The target is a galectin from Myrmicinae ants, possibly a single domain of the protein: MTVDIGSKFRVGARLFIAGRLKLLPHSFYVNLQKGKAIYPHPVIPLHLNPRFLYGTSAPYVVMNCWNNGVWSHEERHQGHLSWMPGRDFLLTIRCEYEGYTIWLGNKMIGEFKHRLQSSIADTLRISGDVVLYQLSMSYA

The starting binder is a nanobody: DVQLQASGGGSVQAGGSLRLSCVASQNGVFIYAAGWYRQVPGSQRERVALIYDDTTRYAGSVEGRFTISRDNAKNSIYLQMNNLKPEDSAVYYCRAYTFNDYWGQGTQVTVSS

The two are predicted to dock like this:
Amino acid sequence: MTVDIGSKFRVGARLFIAGRLKLLPHSFYVNLQKGKAIYPHPVIPLHLNPRFLYGTSAPYVVMNCWNNGVWSHEERHQGHLSWMPGRDFLLTIRCEYEGYTIWLGNKMIGEFKHRLQSSIADTLRISGDVVLYQLSMSYA
Amino acid sequence: DVQLQASGGGSVQAGGSLRLSCVASQNGVFIYAAGWYRQVPGSQRERVALIYDDTTRYAGSVEGRFTISRDNAKNSIYLQMNNLKPEDSAVYYCRAYTFNDYWGQGTQVTVSS
């Protein structure tokens, strides 16, 4: 799924992603990116990549950015994640002054400091082992 | 409605230590994620410490000197500040990362050389 968000995802914005994991998920990703291109990769201020690996390990989240034709160094969160195969979830990305905070339900599960200006992203792309119900954005 | 009460600020000489505390004024808010911020007049608040789940993060300027912790039985968040420097002088604010976000009122820390 690819959605034009224009200049709306700035400091103070909250992006809500309601969906369901497939029964045997490997992974999915959420990109905040410039433009709708898939390949070559556009500039990606945030690549958020939950991984489930078909249940062979506990879920974890990888975060990175893409610029100048390369991935930067990745950050991982491997805490108490409540993602379950075949279950509904609410994933929230908050754009804050220092970076993005990542929420699963009402619990913060990660943080990714800004490496690129958030205003670069005008497109939301979501792909992988999910069924999406709703995308919405609000401002605090 | 929940309020955070910050305390533990004061004056200390360089190299000294302080422990800041932040207590929820009413029970019923589970503090899963929390942070400490600091602000000098004329500047934006700077986050110096973050805790969520079992993860802690620090600003580079305080890493190795400051330690954030929480005690959910006491609805409390702490900042242990060691080896304090004059540039650490600021008003320190705690934040509980909830849907509505709660902030403490601030506590002044002054470090003299």

The site lies mostly on the target's strands. Trp103, Met108, Ile109 and Gly110 offer a largely nonpolar surface, bordered by acidic Glu75, Glu96 and Glu111, basic Arg14, Arg94 and Lys107, and the histidines His77 and His80. Numbering runs sequentially along each chain, without an antibody scheme. All structures and effects described here come from computation, not measurement. Each variant is compared with the parent sequence, the best design up to that point.

The first variant has glycine in place of the binder's Asp53, lysine in place of Arg57, glutamine in place of Tyr97 and glutamate in place of Phe99, and is predicted to destabilize the complex. In the parent, Asp53 hydrogen bonds to the target's His80, Arg57 pairs with Glu75 and Glu111, Tyr97 rests on Trp103 and Met108, and the Phe99 backbone bonds to Arg14. The variant cannot be placed reliably, and no single edit can be blamed.

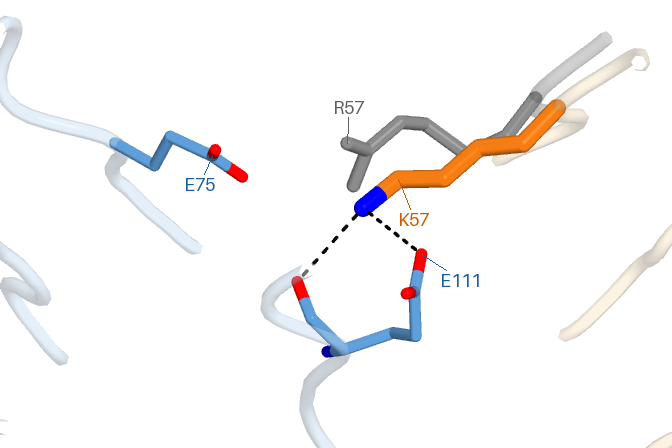
Lysine in place of Arg57 near the target's Glu75 and Glu111, with the old side chain gray, the new one orange and target residues blue. These views use one predicted model apiece and draw its polar contacts as dashes; the text counts only contacts that most of the models share.

Lysine in place of Tyr97, in CDR3, is also predicted to destabilize the complex. The ring that covers the target's Trp103 and Met108 is gone, and the binding mode becomes uncertain. A positive charge may be awkward here while the binder's Arg95 is nearby, already paired with the target's Glu96.

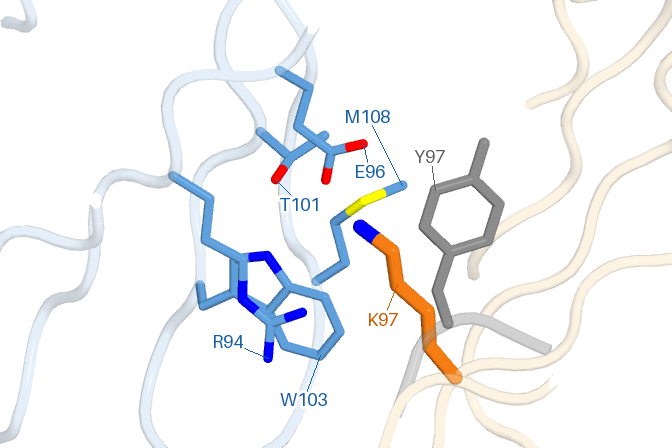
Lysine in place of Tyr97, overlaid on the parent pose near the target's Glu96, Trp103 and Met108.

With serine in place of Arg57 and tyrosine in place of Phe99, the prediction is a less stable complex. No dependable pose emerges. Serine cannot form the salt bridges to the target's Glu75 and Glu111, a plausible cost, although the tyrosine may contribute too.

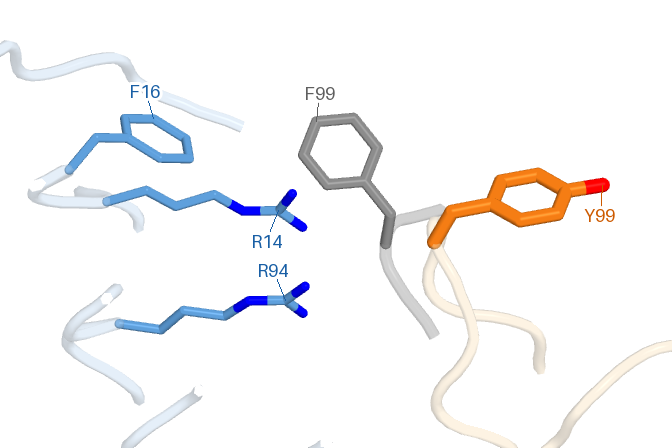
Tyrosine in place of Phe99, overlaid on the parent pose near the target's Arg14, Phe16 and Arg94.

Phenylalanine in place of Leu50 and aspartate in place of Tyr52, both in CDR2, are predicted to destabilize the complex. Leu50 lies against the target's Met108 and Glu111, while Tyr52 spans His77 and the stretch from Met108 to Gly110. The variant's orientation is unresolved, but a short, charged aspartate seems a poor cover for that surface.

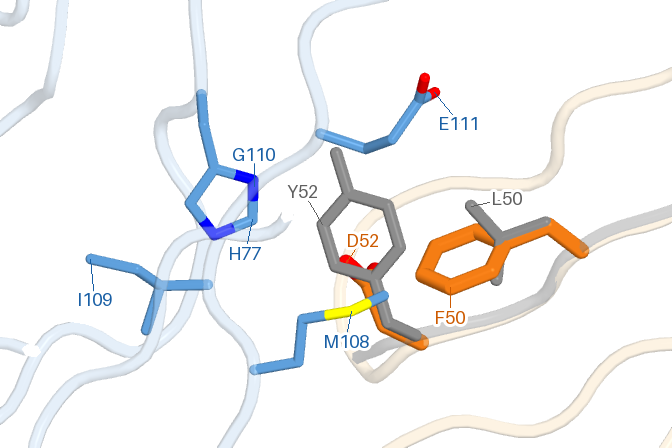
Aspartate in place of Tyr52 and phenylalanine in place of Leu50, overlaid on the parent pose near the target's His77 and Met108 to Glu111.

Arginine in place of Thr98, in CDR3, is predicted to stabilize the complex, and it enters the parent sequence. Both residues hydrogen bond to the target's Arg94 through their backbone, so the contacts do not explain the gain.

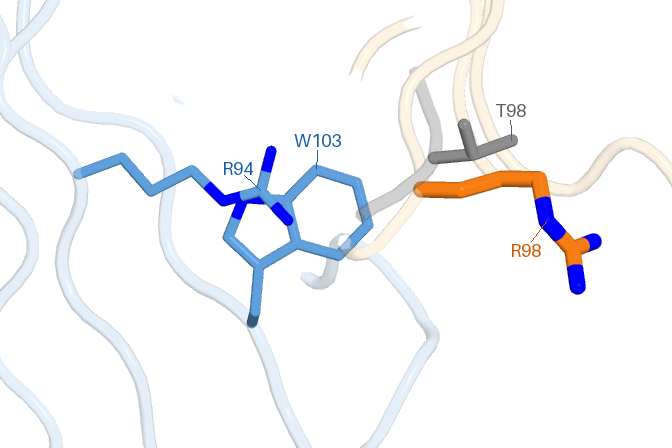
Arginine in place of Thr98 near the target's Arg94 and Trp103.

Alanine in place of Tyr52 with lysine in place of Arg95 is expected to destabilize the complex greatly. In this parent, Tyr52 lies along the target's Met108 to Glu111 and bonds to the Glu111 backbone, while Arg95 pairs with Glu96 despite sitting close to Arg94. The variant finds no clear position. Lysine keeps the charge whereas alanine removes the ring, so lost packing is a likely, though unisolated, cause.

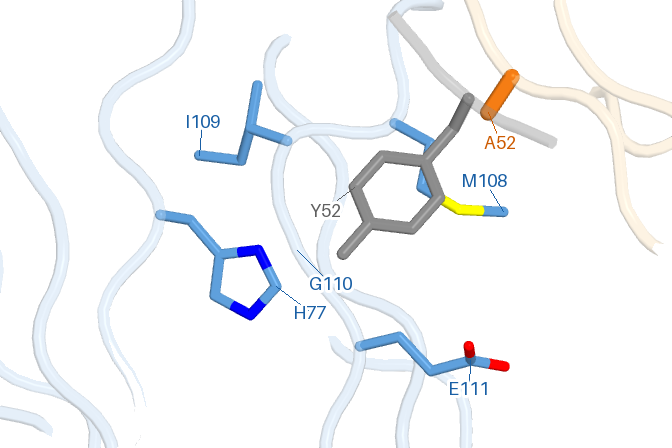
Alanine in place of Tyr52 near the target's His77 and Met108 to Glu111.

Aspartate in place of Phe30, in CDR1, and glutamate in place of Phe99 together give a predicted stabilization, and both are kept. Phe30 has no lasting contact, whereas Asp30 grazes the target's Lys107. Glu99 gives up packing on Phe16 but retains the backbone bond to Arg14. Acidic side chains may suit these basic margins, though their separate shares are unknown.

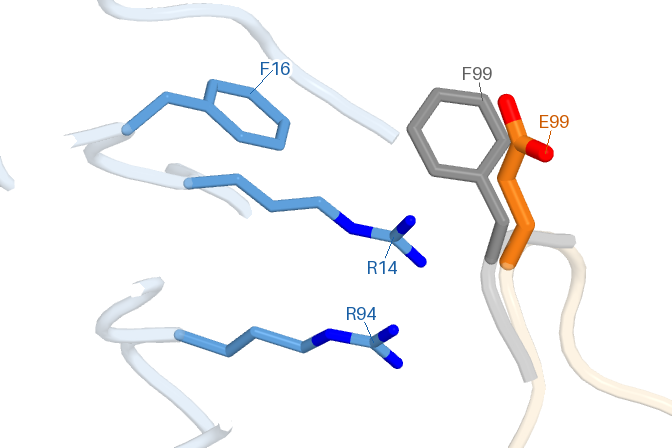
Glutamate in place of Phe99 near the target's Arg14, Phe16 and Arg94.

Asparagine in place of Arg95 is predicted to destabilize the complex sharply, leaving no trustworthy pose. The shorter, neutral side chain cannot make the salt bridge to the target's Glu96, and nothing is added to replace it.

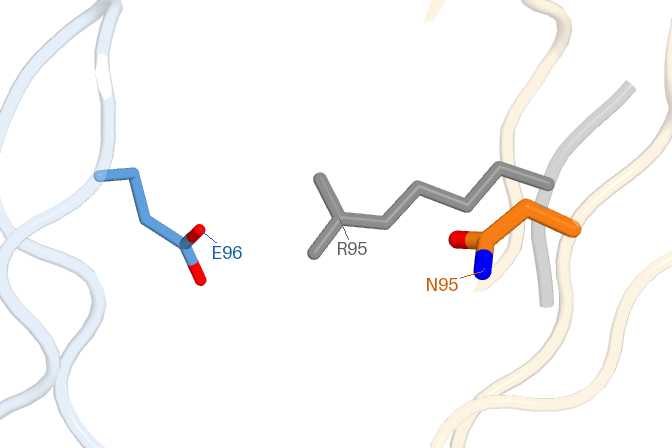
Asparagine in place of Arg95 near the target's Glu96.

Tryptophan in place of Arg95 likewise brings a large predicted destabilization and an undefined binding mode. Since a small polar residue and a bulky aromatic one fare alike, the missing charge opposite the target's Glu96 probably matters more than size.

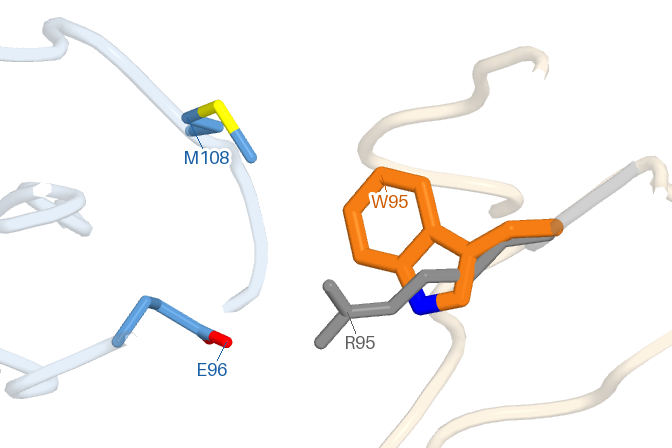
Tryptophan in place of Arg95, overlaid on the parent pose near the target's Glu96 and Met108.

Tyrosine in place of Leu50 with serine in place of Arg95 is predicted to leave the complex much less stable. The nanobody again has no settled position. The target's Glu96 loses its arginine partner, which may be explanation enough, so the effect of a ring where Leu50 meets Met108 and Glu111 remains unclear.

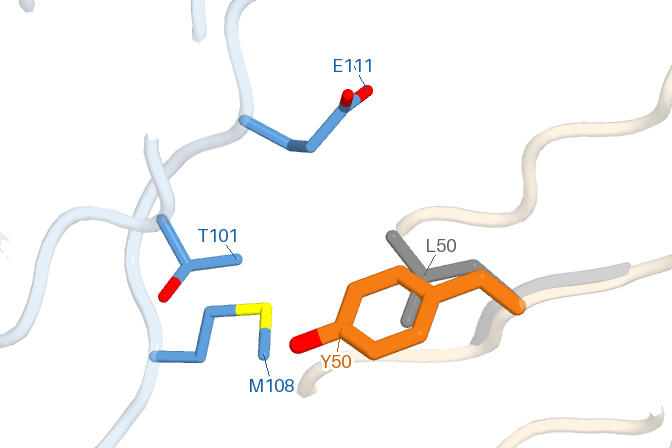
Tyrosine in place of Leu50, overlaid on the parent pose near the target's Thr101, Met108 and Glu111.

The next variant has phenylalanine in place of Tyr32, valine in place of Leu50, glutamate in place of Asp53 and histidine in place of Arg98. Strong destabilization is predicted, with no reliable structure. In the parent, Tyr32 packs against the target's Lys107 and Met108 and bonds to the Met108 backbone, presumably through the hydroxyl that phenylalanine lacks. The other edits could disturb Leu50's packing, Asp53's bonds to His80 or Arg98's backbone bond to Arg94.

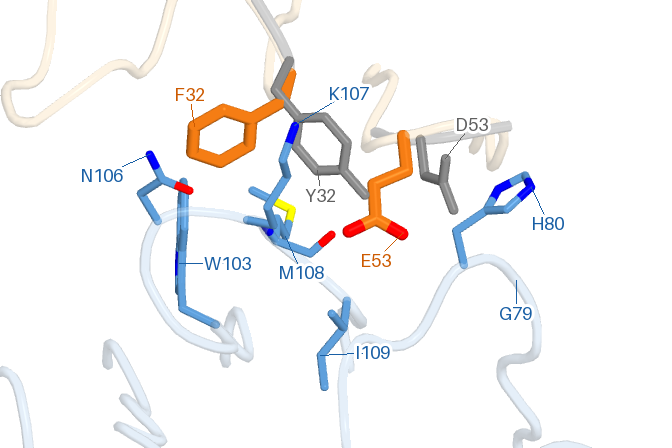
Phenylalanine in place of Tyr32 and glutamate in place of Asp53, overlaid on the parent pose near the target's His80, Lys107 and Met108.

Isoleucine in place of Leu50, leucine in place of Tyr52, arginine in place of Tyr58 and leucine in place of Tyr97 are predicted to destabilize the complex severely. Tyr58 only brushes the target's Lys113, but the other three parent residues all touch Met108, and Tyr52 also bonds to His77. With the pose unresolved, one can only infer that nonpolar character alone does not reproduce their fit.

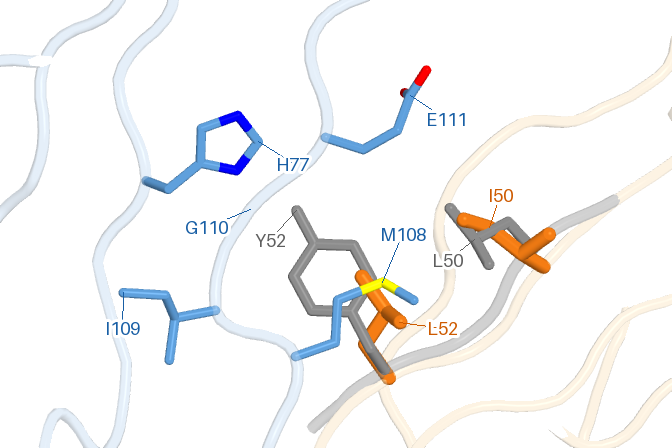
Leucine in place of Tyr52 and isoleucine in place of Leu50, overlaid on the parent pose near the target's His77 and Met108 to Glu111.

Asparagine in place of Tyr32 and lysine in place of Arg57 are predicted to stabilize the complex, and both carry forward. Asn32 no longer packs on the target's Met108 but keeps the bond to its backbone and the contact with Lys107. Arg57 has only glancing contacts with His77 and Glu111 in this parent, whereas Lys57 forms salt bridges with Glu75 and Glu111 and bonds to the Glu111 backbone. Nearby, Asp53 gains a bond and packing with His77, Tyr52 trades its His77 bond for packing, and Leu50 leaves Met108. Better charge pairing may underlie the gain, but neither edit is tested alone.

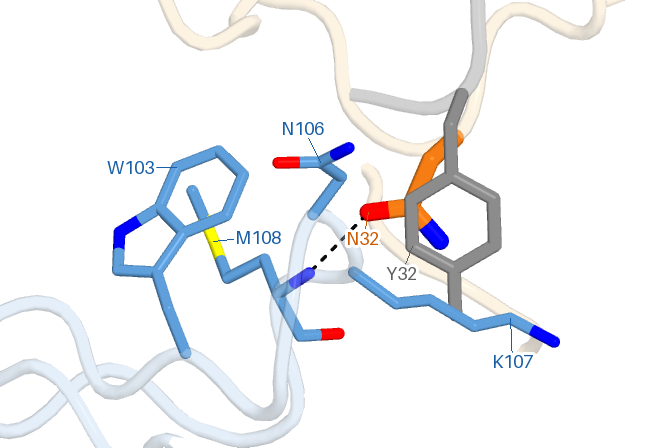
Asparagine in place of Tyr32 near the target's Trp103, Lys107 and Met108.

Glycine in place of Asp53, leucine in place of Arg95, lysine in place of Tyr97 and lysine in place of Arg98 yield a complex predicted to be more stable, and all four join the parent sequence. Leu95 makes no persistent contact, but Lys97 takes over the salt bridge to the target's Glu96 while still packing on Trp103 and Met108. This handover may explain why losing Arg95 and introducing Lys97, each unfavorable alone in earlier parents, are accepted together. Lys98 keeps the backbone bond to Arg94. Gly53 gives up the bonds to His77 and His80, and Lys57's bridge to Glu75, Tyr52's bond to Glu111 and Arg47's packing on Glu98 also disappear.

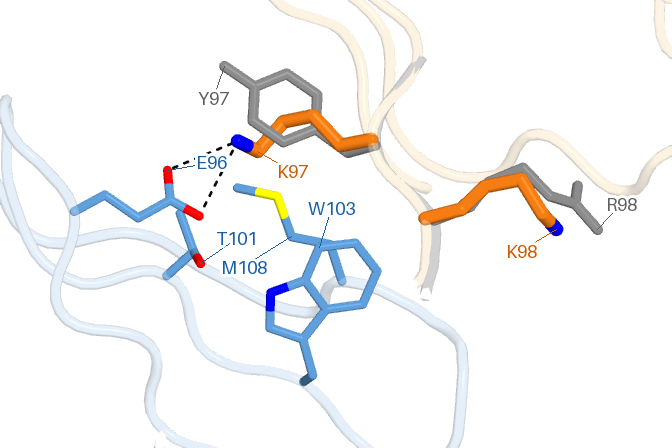
Lysine in place of both Tyr97 and Arg98 near the target's Glu96, Trp103 and Met108.

Glycine in place of Asn32 with aspartate in place of Tyr52 is predicted to destabilize the complex markedly. The variant has no credible pose, perhaps because both edits remove holds on the same target strand: Asn32's contacts with Lys107 and the Met108 backbone, and Tyr52's cover of Met108 to Gly110.

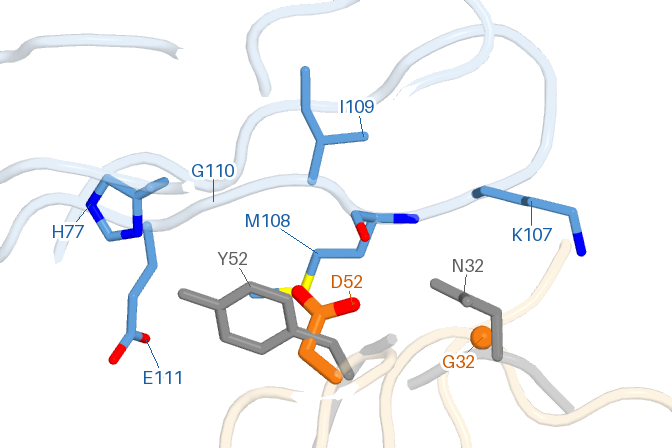
Aspartate in place of Tyr52 and glycine in place of Asn32, overlaid on the parent pose near the target's His77 and Lys107 to Glu111.

Glutamate in place of Asn32 causes a large predicted destabilization, despite the target's Lys107 nearby. Its placement is uncertain, but a likely reason is that tyrosine and asparagine can donate a hydrogen bond to the Met108 backbone, whereas a charged glutamate side chain cannot.

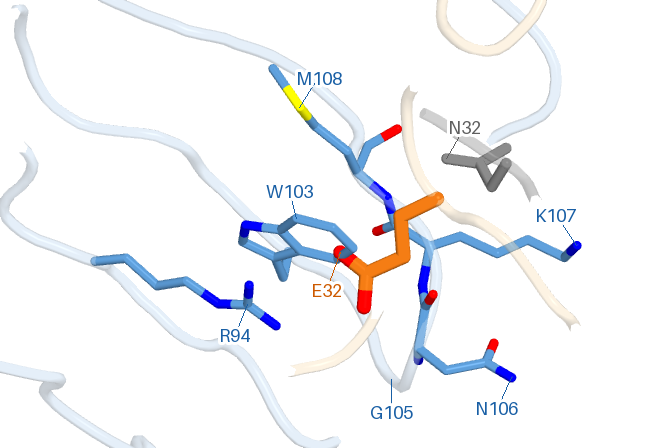
Glutamate in place of Asn32, overlaid on the parent pose near the target's Trp103, Lys107 and Met108.

The best design carries Asp30, Asn32, Gly53, Lys57, Leu95, Lys97, Lys98 and Glu99, and is predicted, with a confident interface, to form a far more stable complex than the starting nanobody: DVQLQASGGGSVQAGGSLRLSCVASQNGVDINAAGWYRQVPGSQRERVALIYGDTTKYAGSVEGRFTISRDNAKNSIYLQMNNLKPEDSAVYYCLAKKENDYWGQGTQVTVSS

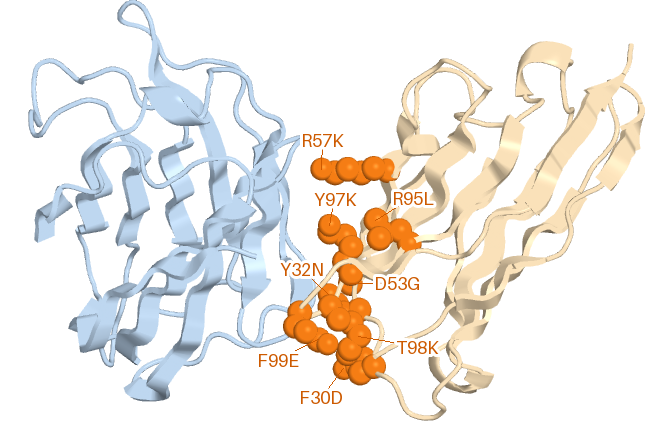
The final complex, with the target pale blue, the binder pale orange and side chains that differ from the start as orange spheres.

The predictions favor a binder that covers the target's Met108 strand and matches the charges around it. On the binder, this means tyrosine at 52 over Met108 to Gly110, Ala33 against Met108, and a hydrogen bond donor at 32. The target's Glu96 appears to want one positive partner, either Arg95 or a lysine at 97 that also lies across Trp103 and Met108. The binder's Arg47 and Lys57 pair with the target's Glu111, and Asp30 with Lys107. Positions 98 and 99 hold Arg94 and Arg14 through the backbone and accept more than one side chain. The changes to avoid are leaving Glu96 unpaired, putting glutamate at 32 and replacing Tyr52, although that last change is only ever tried alongside other edits.